# Nanobody substitutions against a Strongylidae BEN domain-containing protein

Target, a BEN domain-containing protein from Strongylidae (possibly a single domain of it): MTGKETSNEYVEYDTSDEIDTKTGIVAGDTDNEVIKRLTAIETKLSVMEERLSRVEHMEEMLAEILRRLPATDTGEIRYTHTSPEFVAQLRTLKGSNVTQFALDLEAEIYKDDASELDLPVERRLKTKDKVIFLRQCVNEYYSVPQHLKEATWKRVREALDSRVRRLRKRVRDVQGNPSSQSNLPDGLNF

Starting nanobody (VHH): EVQLVESGGGLVQAGGSLRLSCAASGSISNILTQRWYRQAPGKQRELVASIFSSGSKIYVDSVKGRFTISRDNAENTLYLQMNSLKPEDTAVYYCWDLLFGYPSSSYWGQGTQVTVSS

Predicted starting complex, target first:
């Protein structure tokens, strides 16, 4: 059962015997044409039954796969770095802005490992658990579909790394120009 | 090196208000997050409120609607406005700053006592 095609190249037999001629059929052949049409219908029904059987089998296989999927493969979020209530509040405050959500969540979960914020995300080997947590929260709280998880994380990671680069430049400029010491960088501008 | 100094604590009757301030005594350039914590006698220190560089504010449930965290960027001062105070709010209140630098670091204030009498 594969009836995915339109014309269905199921053997040319289905078209050559159609009673679609403009000329009348010879009177003695009317019963033959009814029988041919009934046979074609029966064949089509048989094909449809096979297709339905395959779908039912696939449904059974999918149910088995779902039943066998362990709770351990993707990992449930473990809230060791902050509370679910904190993350939920942050999600509400940021609305659709996933990158700003991630930036503020990063600042929260790194409260005990401040020096790791100086590194690009991929170089934070001592806090890999925090990076995993951040990615899990992005995926869960923004309901990221499986096929978009890599693209979404790439976008989030770039935002986190861009902040590191901007802050490094600001620190470098302050150190190279002592007269421009801490004027009040707005929190939004760094 | 940054030092944080809290002020504005004291004794107040239930229902009253206090405003805590946290002033920095050094150069502050790259604030990522600022917070107020509190520690009641015999209890562990708990978060009260956070304000992020983005301006977002987060509160623990027990103070929502009563406390407001804010900052004055021109004065480099963090505030906690505490209204409708309850005896349960009695604690030492601490400010805490997370700063980006080389290295990024966090700093605690010395604490200020808030006592709410019934």
């Amino acid at each position: 059962m594969t009836g995915k095609e339109t014309s269905n190249e199921y053997v040319e037999y289905d078209t050559s015997d159609e009673i679609d001629t403009k000329t009348g059929i010879v009177a003695g052949d009317t019963d033959n044409e009814v029988i041919k049409r009934l046979t074609a219908i029966e064949t089509k029904l048989s094909v449809m039954e096979e297709r339905l059987s395959r779908v039912e089998h696939m449904e059974e296989m999918l149910a088995e796969i779902l039943r066998r999927l362990p709770a351990t493969d993707t990992g449930e979020i473990r809230y060791t770095h902050t509370s679910p209530e904190f993350v939920a509040q942050l999600r509400t405050l940021k609305g659709s802005n996933v990158t700003q959500f991630a930036l503020d969540l990063e600042a929260e979960i790194y409260k005990d490992d401040a020096s790791e914020l100086d590194l690009p995300v991929e170089r934070r080997l001592k806090t890999k658990d925090k990076v995993i947590f951040l990615r899990q929260c992005v995926n869960e709280y923004y309901s990221v579909p499986q096929h978009l998880k890599e693209a979404t994380w790439k976008r989030v990671r770039e935002a986190l790394d861009s902040r590191v680069r901007r802050l490094r430049k600001r620190v470098r400029d302050v150190q190279g120009n002592p007269s421009s010491q801490s004027n009040l960088p707005d929190g939004l501008n760094f | 090196e940054v030092q944080l100094v809290e002020s504005g604590g004291g004794l107040v009757q239930a229902g009253g208000s206090l405003r805590l301030s946290c002033a920095a005594s050094g150069s502050i350039s790259n604030i990522l997050t600022q917070r107020w914590y509190r520690q009641a006698p015999g209890k562990q220190r708990e978060l009260v409120a956070s304000i992020f560089s983005s301006g977002s504010k987060i509160y623990v449930d027990s103070v929502k609607g009563r406390f407001t965290i804010s900052r004055d960027n021109a004065e480099n001062t963090l505030y906690l406005q505490m209204n409708s105070l309850k005896p349960e709010d009695t604690a030492v209140y601490y400010c805490w700053d997370l700063l980006f630098g080389y290295p990024s670091s966090s700093y605690w204030g010395q604490g200020t006592q808030v006592t709410v009498s019934s």

The site is mostly helical. One stretch of the target, from Phe86 to Asp118, mixes nonpolar residues with charged ones such as Lys94, Asp104 and Glu108; another includes Leu167, Arg168 and Val171. The binder meets the site mainly through its three CDR loops. Numbering is sequential along each chain and follows no antibody scheme. All structures and binding effects described here are computed, and none is measured.

## 1. p.Ile58His

p.Ile58His in the binder is expected to lower affinity for the target sharply. In CDR2, Ile58 rests against the target's Phe86, Gln89, Leu90 and Leu93. With histidine, no reliable bound arrangement emerges. A flat, polar ring plausibly fits this largely nonpolar patch less well than branched isoleucine. The starting design remains the running best.

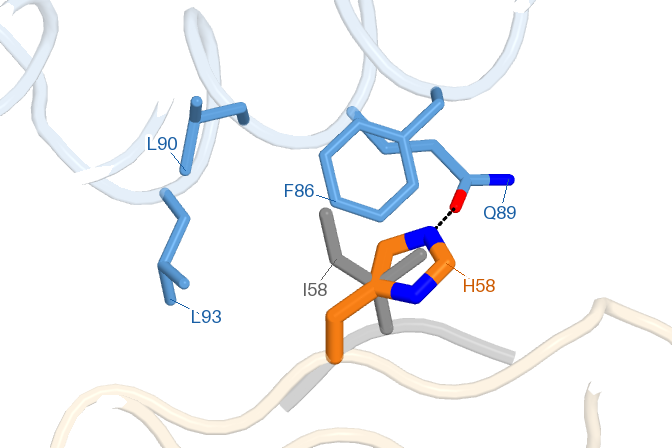
p.Ile58His beside target Phe86, Gln89, Leu90 and Leu93, with the old side chain gray, the new one orange and target residues blue. The close-ups each come from a single predicted structure, whose polar contacts are dashed; only those that persist from model to model count as bonds in the text.

## 2. p.Phe52Arg

In comparison to the running best, the binder carrying p.Phe52Arg shows a large predicted loss of affinity. The CDR2 phenylalanine lies against target Phe86, Asp104 and Ala107, whereas the arginine variant cannot be placed with confidence. Despite the nearby aspartate, the position seems better served by an aromatic surface than by a flexible positive charge. Phe52 stays.

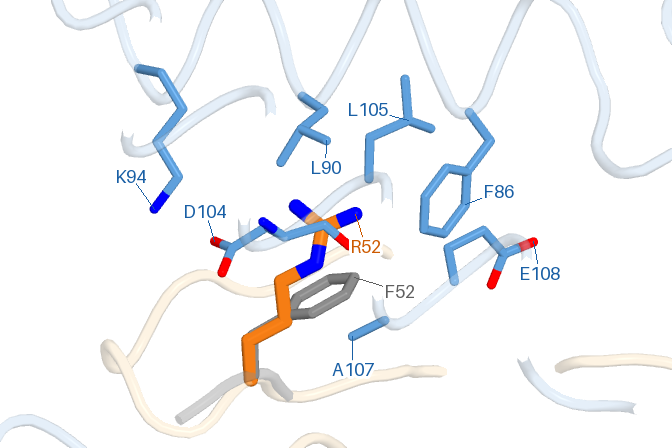
p.Phe52Arg, overlaid on the earlier pose, among target residues including Phe86, Asp104, Ala107 and Glu108.

## 3. p.Asn30Thr + p.Gly101Ile + p.Ser104Asn

If p.Asn30Thr + p.Gly101Ile + p.Ser104Asn were made, binding would probably be severely compromised. Asn30 in CDR1 touches target Leu167. In CDR3, Gly101 grazes target Asp118 and Val171, while Ser104 meets Ala114 and hydrogen-bonds to Asp118 through both backbone and side chain. The variant has no dependable pose. Isoleucine could crowd the loop, or asparagine could disturb those bonds, but the effects cannot be separated. None is kept.

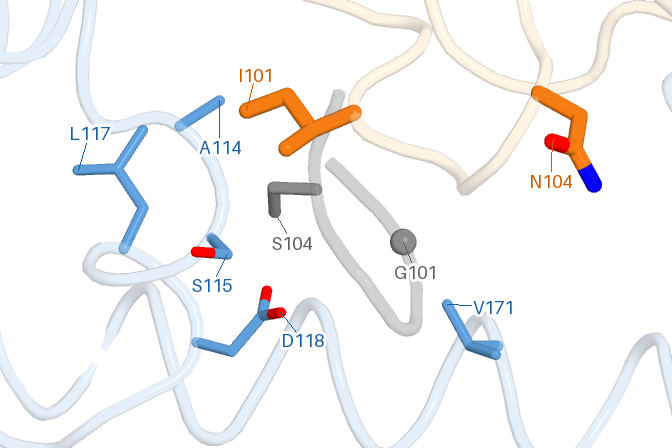
p.Ser104Asn and p.Gly101Ile, overlaid on the earlier pose, near target Ala114, Asp118 and Val171.

## 4. p.Arg35Met

When p.Arg35Met is introduced into the running best, predicted binding declines steeply. Arg35, assigned here to CDR1, forms a salt bridge with target Glu108, although it also sits near the positive Lys111. Neutral methionine leaves the complex without a convincing pose, which suggests that the salt bridge outweighs any repulsion. Arg35 is retained.

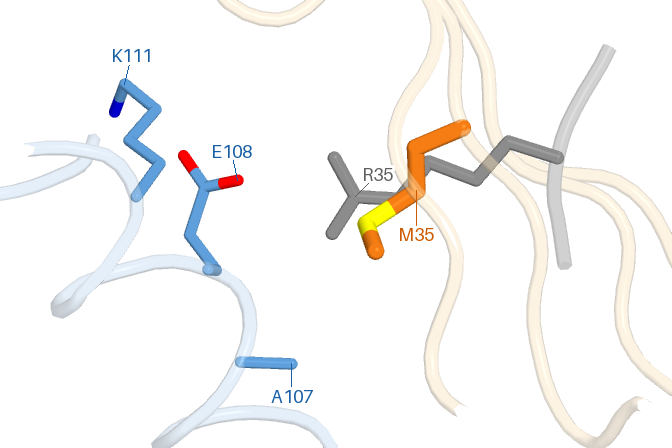
p.Arg35Met next to target Ala107, Glu108 and Lys111.

## 5. p.Tyr102Leu

p.Tyr102Leu in the binder is expected to raise affinity for the target. The CDR3 tyrosine leans on target Arg168 and Val171; leucine keeps these partners and adds Asp118. The smaller aliphatic side chain may settle more closely between them. Elsewhere, binder Asn30 gains contact with target Arg170, and binder Ser53 loses Phe190. This variant becomes the running best.

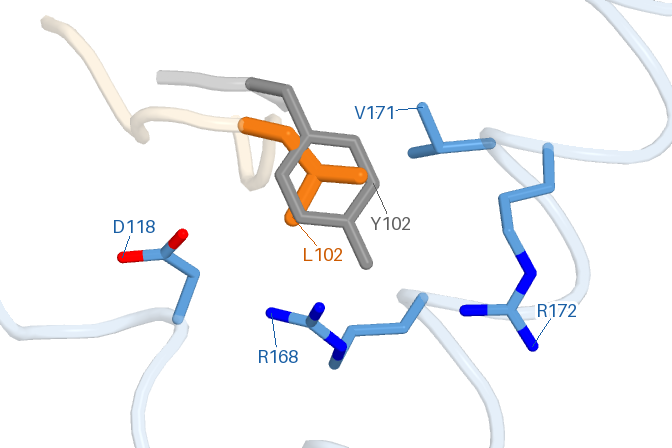
p.Tyr102Leu with target Asp118, Arg168, Val171 and Arg172.

## 6. p.Ile58Leu

In comparison to the running best, the binder carrying p.Ile58Leu shows a large loss of computed affinity. Leucine still reaches target Phe86, Gln89 and Leu93 but misses Leu90. Binder Phe52 also loses target Ala107, and Asn30 loses Arg170. Leucine and isoleucine differ only in branching, so this result and the histidine one point to a need for shape as well as hydrophobicity. Ile58 stays.

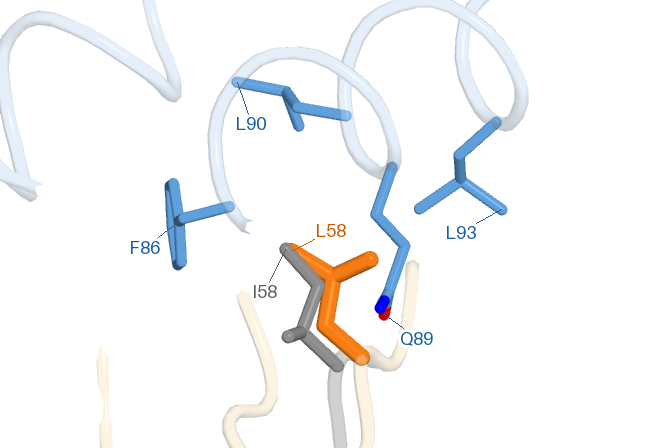
p.Ile58Leu against target Phe86, Gln89, Leu90 and Leu93.

## 7. p.Thr33Leu

If p.Thr33Leu were made, binding to the target would probably be improved. Threonine in CDR1 only brushes target Ala107, while leucine sits firmly against it. A longer nonpolar side chain is a reasonable match for alanine's methyl group, and the gain comes even though binder Asn30 loses contact with target Arg170. Leu33 joins Leu102 in the running best.

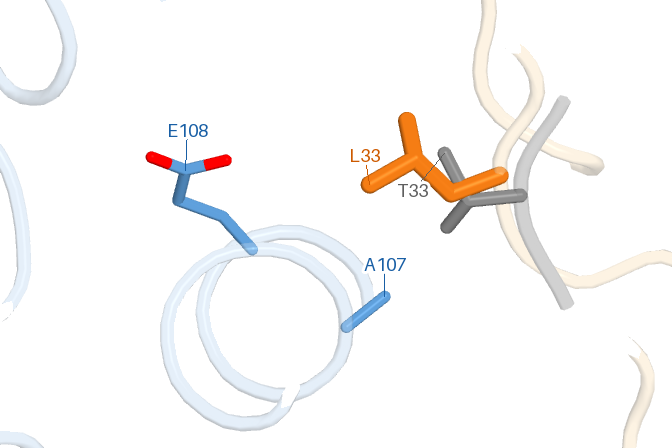
p.Thr33Leu beside target Ala107 and Glu108.

## 8. p.Leu32Asn

When p.Leu32Asn is introduced into the running best, modelled binding falls sharply. By this stage, Leu32 in CDR1 lies against target Arg163; asparagine gives that up and merely skims Ala107. Binder Phe52 loses target Ala107 and Glu108, and Phe100 exchanges Val164 for Arg163. Leucine's nonpolar bulk may help hold the neighboring loops in position. It is retained.

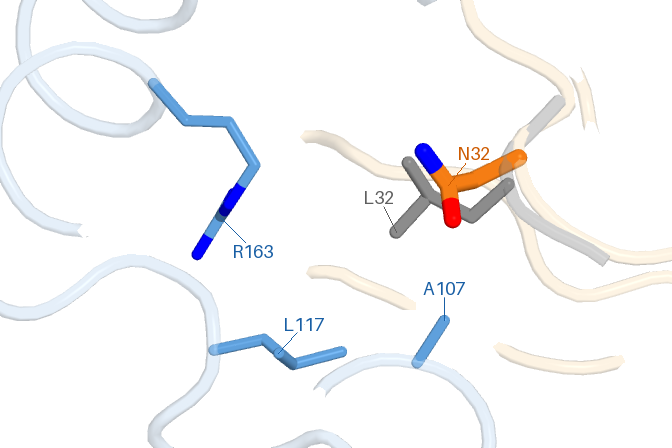
p.Leu32Asn with target Ala107, Leu117 and Arg163.

## 9. p.Leu99Ile + p.Ser105Lys + p.Ser106Ala

p.Leu99Ile + p.Ser105Lys + p.Ser106Ala in the binder is expected to raise affinity. Both before and after, these CDR3 positions are peripheral: 99 has no lasting target contact, 105 grazes target Ala114, and 106 grazes Lys111 and Ala114. The contacts do not explain the gain, and no single substitution can be credited. All three are carried into the running best.

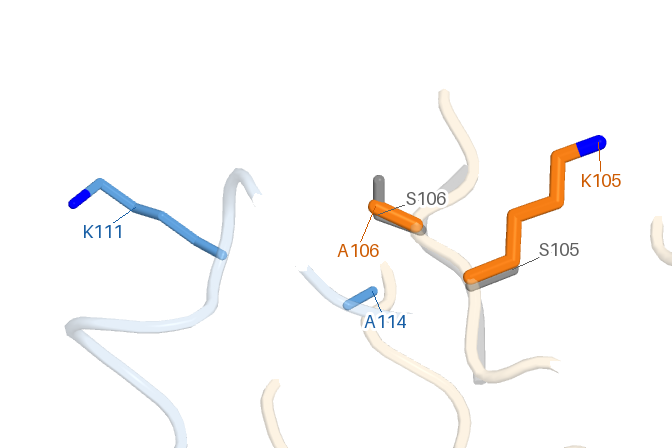
p.Ser106Ala and p.Ser105Lys near target Lys111 and Ala114.

## 10. p.Ser29Thr + p.Ser54Asn + p.Ser56Thr

In comparison to the running best, the binder carrying p.Ser29Thr + p.Ser54Asn + p.Ser56Thr shows essentially no change in predicted affinity. In CDR2, Asn54 preserves serine's hydrogen bonds to target Lys94 and Asp104 and adds one to Gln100. Thr56 keeps the bond to Lys94 and also nestles against it and Leu93. However, CDR1 position 29 loses its backbone hydrogen bond to target Arg170, and binder Phe52 loses Glu108. Gains and losses may cancel. The serines stay.

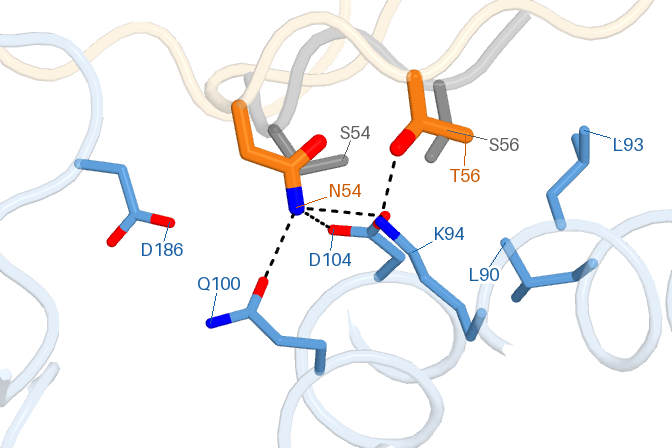
p.Ser54Asn and p.Ser56Thr among target residues including Leu93, Lys94, Gln100 and Asp104.

## 11. p.Ser29Asp

If p.Ser29Asp were made, binding would probably be about the same. Serine and aspartate both hydrogen-bond to target Arg170 through the backbone, and the added negative charge forms no salt bridge. The side chain therefore seems to matter little here. The running best is unchanged.

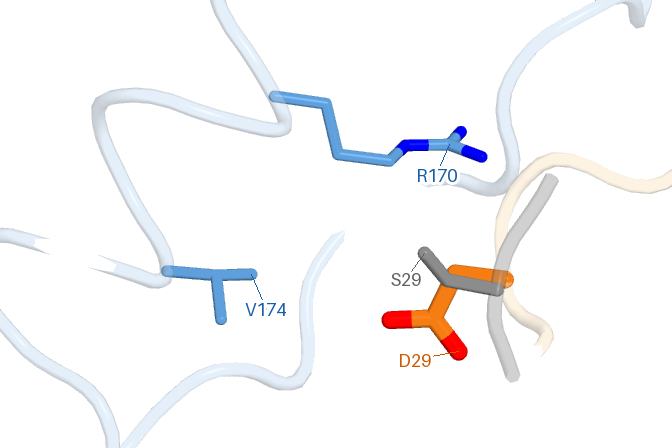
p.Ser29Asp near target Arg170 and Val174.

## 12. p.Arg35Met + p.Trp96Glu + p.Phe100Tyr

When p.Arg35Met + p.Trp96Glu + p.Phe100Tyr is introduced into the running best, predicted binding declines heavily. The binder adopts a different pose, and Met35 has no steady partner in place of target Glu108. In CDR3, Trp96 lay against target Lys111, whereas Glu96 forms a salt bridge with Arg170.

Phe100 was surrounded by target Asp118, Val164, Leu167, Arg168 and Val171. Tyr100 instead hydrogen-bonds to Glu106 and the Leu103 backbone, and touches Glu106, Ala107, Leu117, Arg163 and Phe190. These new contacts do not compensate. Since p.Arg35Met was very costly alone, the roles of the other two substitutions are unresolved. None is kept.

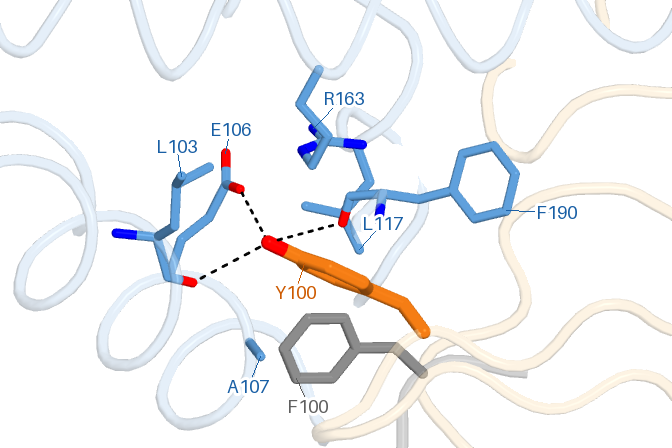
p.Phe100Tyr, with the old binder overlaid on the new pose, near target Leu103, Glu106, Ala107, Leu117, Arg163 and Phe190.

## 13. p.Arg35Gly + p.Ser54Pro + p.Leu102Phe

p.Arg35Gly + p.Ser54Pro + p.Leu102Phe in the binder is expected to lower affinity greatly. No trustworthy pose is found. Glycine cannot form the salt bridge to target Glu108, proline lacks the hydroxyl available for bonding to Lys94 and Asp104, and phenylalanine returns a ring to the position beside Asp118, Arg168 and Val171. Losing Arg35 could be enough, but this variant does not isolate it. The running best stands.

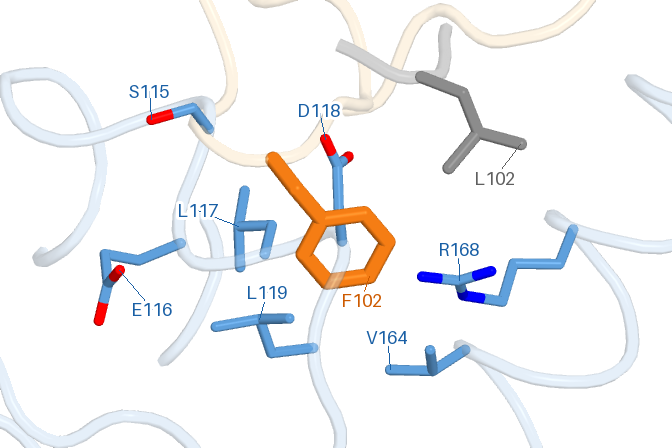
p.Leu102Phe, overlaid on the earlier pose, near target residues including Leu117, Asp118, Val164 and Arg168.

## 14. p.Ser27Met

In comparison to the running best, the binder carrying p.Ser27Met shows no appreciable change in computed affinity. In CDR1, serine just reaches target Val174, and methionine just reaches Gln181. The position appears too peripheral for the extra nonpolar surface to count. Ser27 stays.

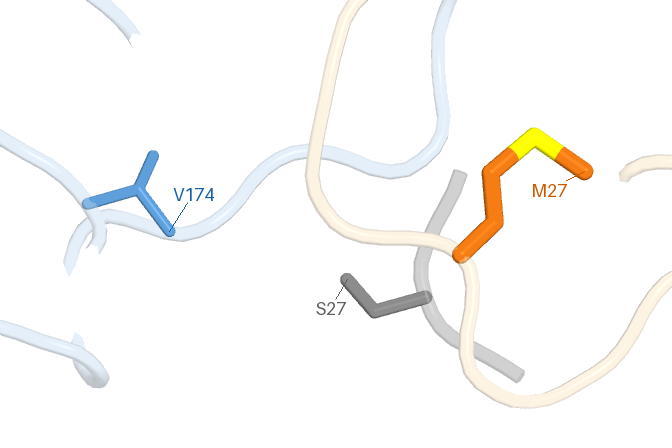
p.Ser27Met near target Val174.

## 15. p.Lys57Arg

If p.Lys57Arg were made, binding would probably be largely untouched. Both side chains are positive, and this CDR2 position makes only glancing contact with target Leu93 either way. Binder Asn30 loses a hydrogen bond to target Arg170, at no evident cost. Lys57 stays.

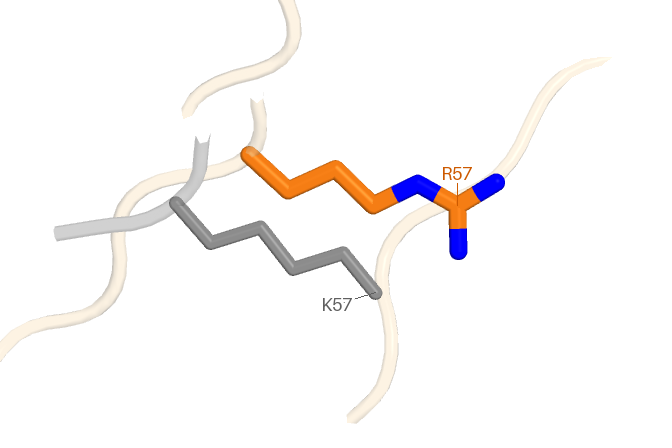
Close-up of p.Lys57Arg, with no target residue near enough to be drawn.

## The resulting design

The best design overall is variant 9, which differs from the start by p.Thr33Leu + p.Leu99Ile + p.Tyr102Leu + p.Ser105Lys + p.Ser106Ala. It is predicted to bind far better than the starting nanobody, and its interface is modelled with confidence.

Final sequence: EVQLVESGGGLVQAGGSLRLSCAASGSISNILLQRWYRQAPGKQRELVASIFSSGSKIYVDSVKGRFTISRDNAENTLYLQMNSLKPEDTAVYYCWDLIFGLPSKAYWGQGTQVTVSS

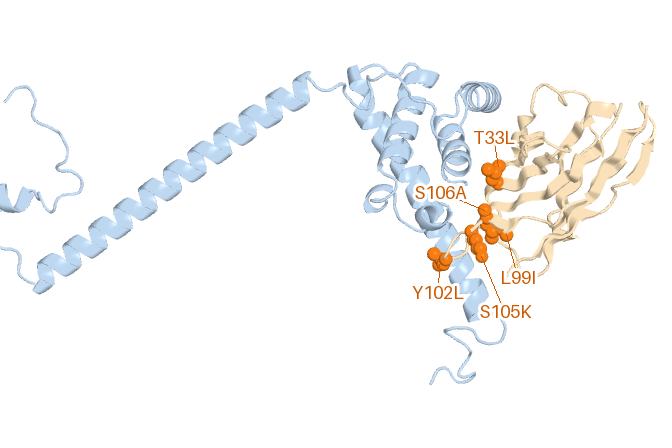
The whole final complex, with the target pale blue, the binder pale orange and side chains that differ from the start as orange spheres.

## What the predictions favor for this target

The predictions favor well-fitted nonpolar side chains at the center of the interface. Binder position 58 prefers isoleucine against target Phe86, Leu90 and Leu93, and position 52 prefers phenylalanine to arginine beside Phe86 and Ala107. Leucine suits position 32 against target Arg163, position 33 against Ala107, and position 102 among Asp118, Arg168 and Val171. Phe100 is held throughout the improving designs, next to target Leu167 and Val171, but is never varied alone.

Among polar contacts, the clearest preference is for binder Arg35 opposite target Glu108. The favored design also keeps hydrogen bonds from Ser54 and Ser56 to target Lys94, from Ser54 to Asp104, and from Ser104 to Asp118, though their individual worth is untested. Binder positions 27, 29 and 57 tolerate the substitutions tried, and Ile99, Lys105 and Ala106 are favored only as a set.

The predictions argue against removing the charge at position 35, putting a charged residue at 52 or a polar one at 32, and reshaping Ile58, even to leucine.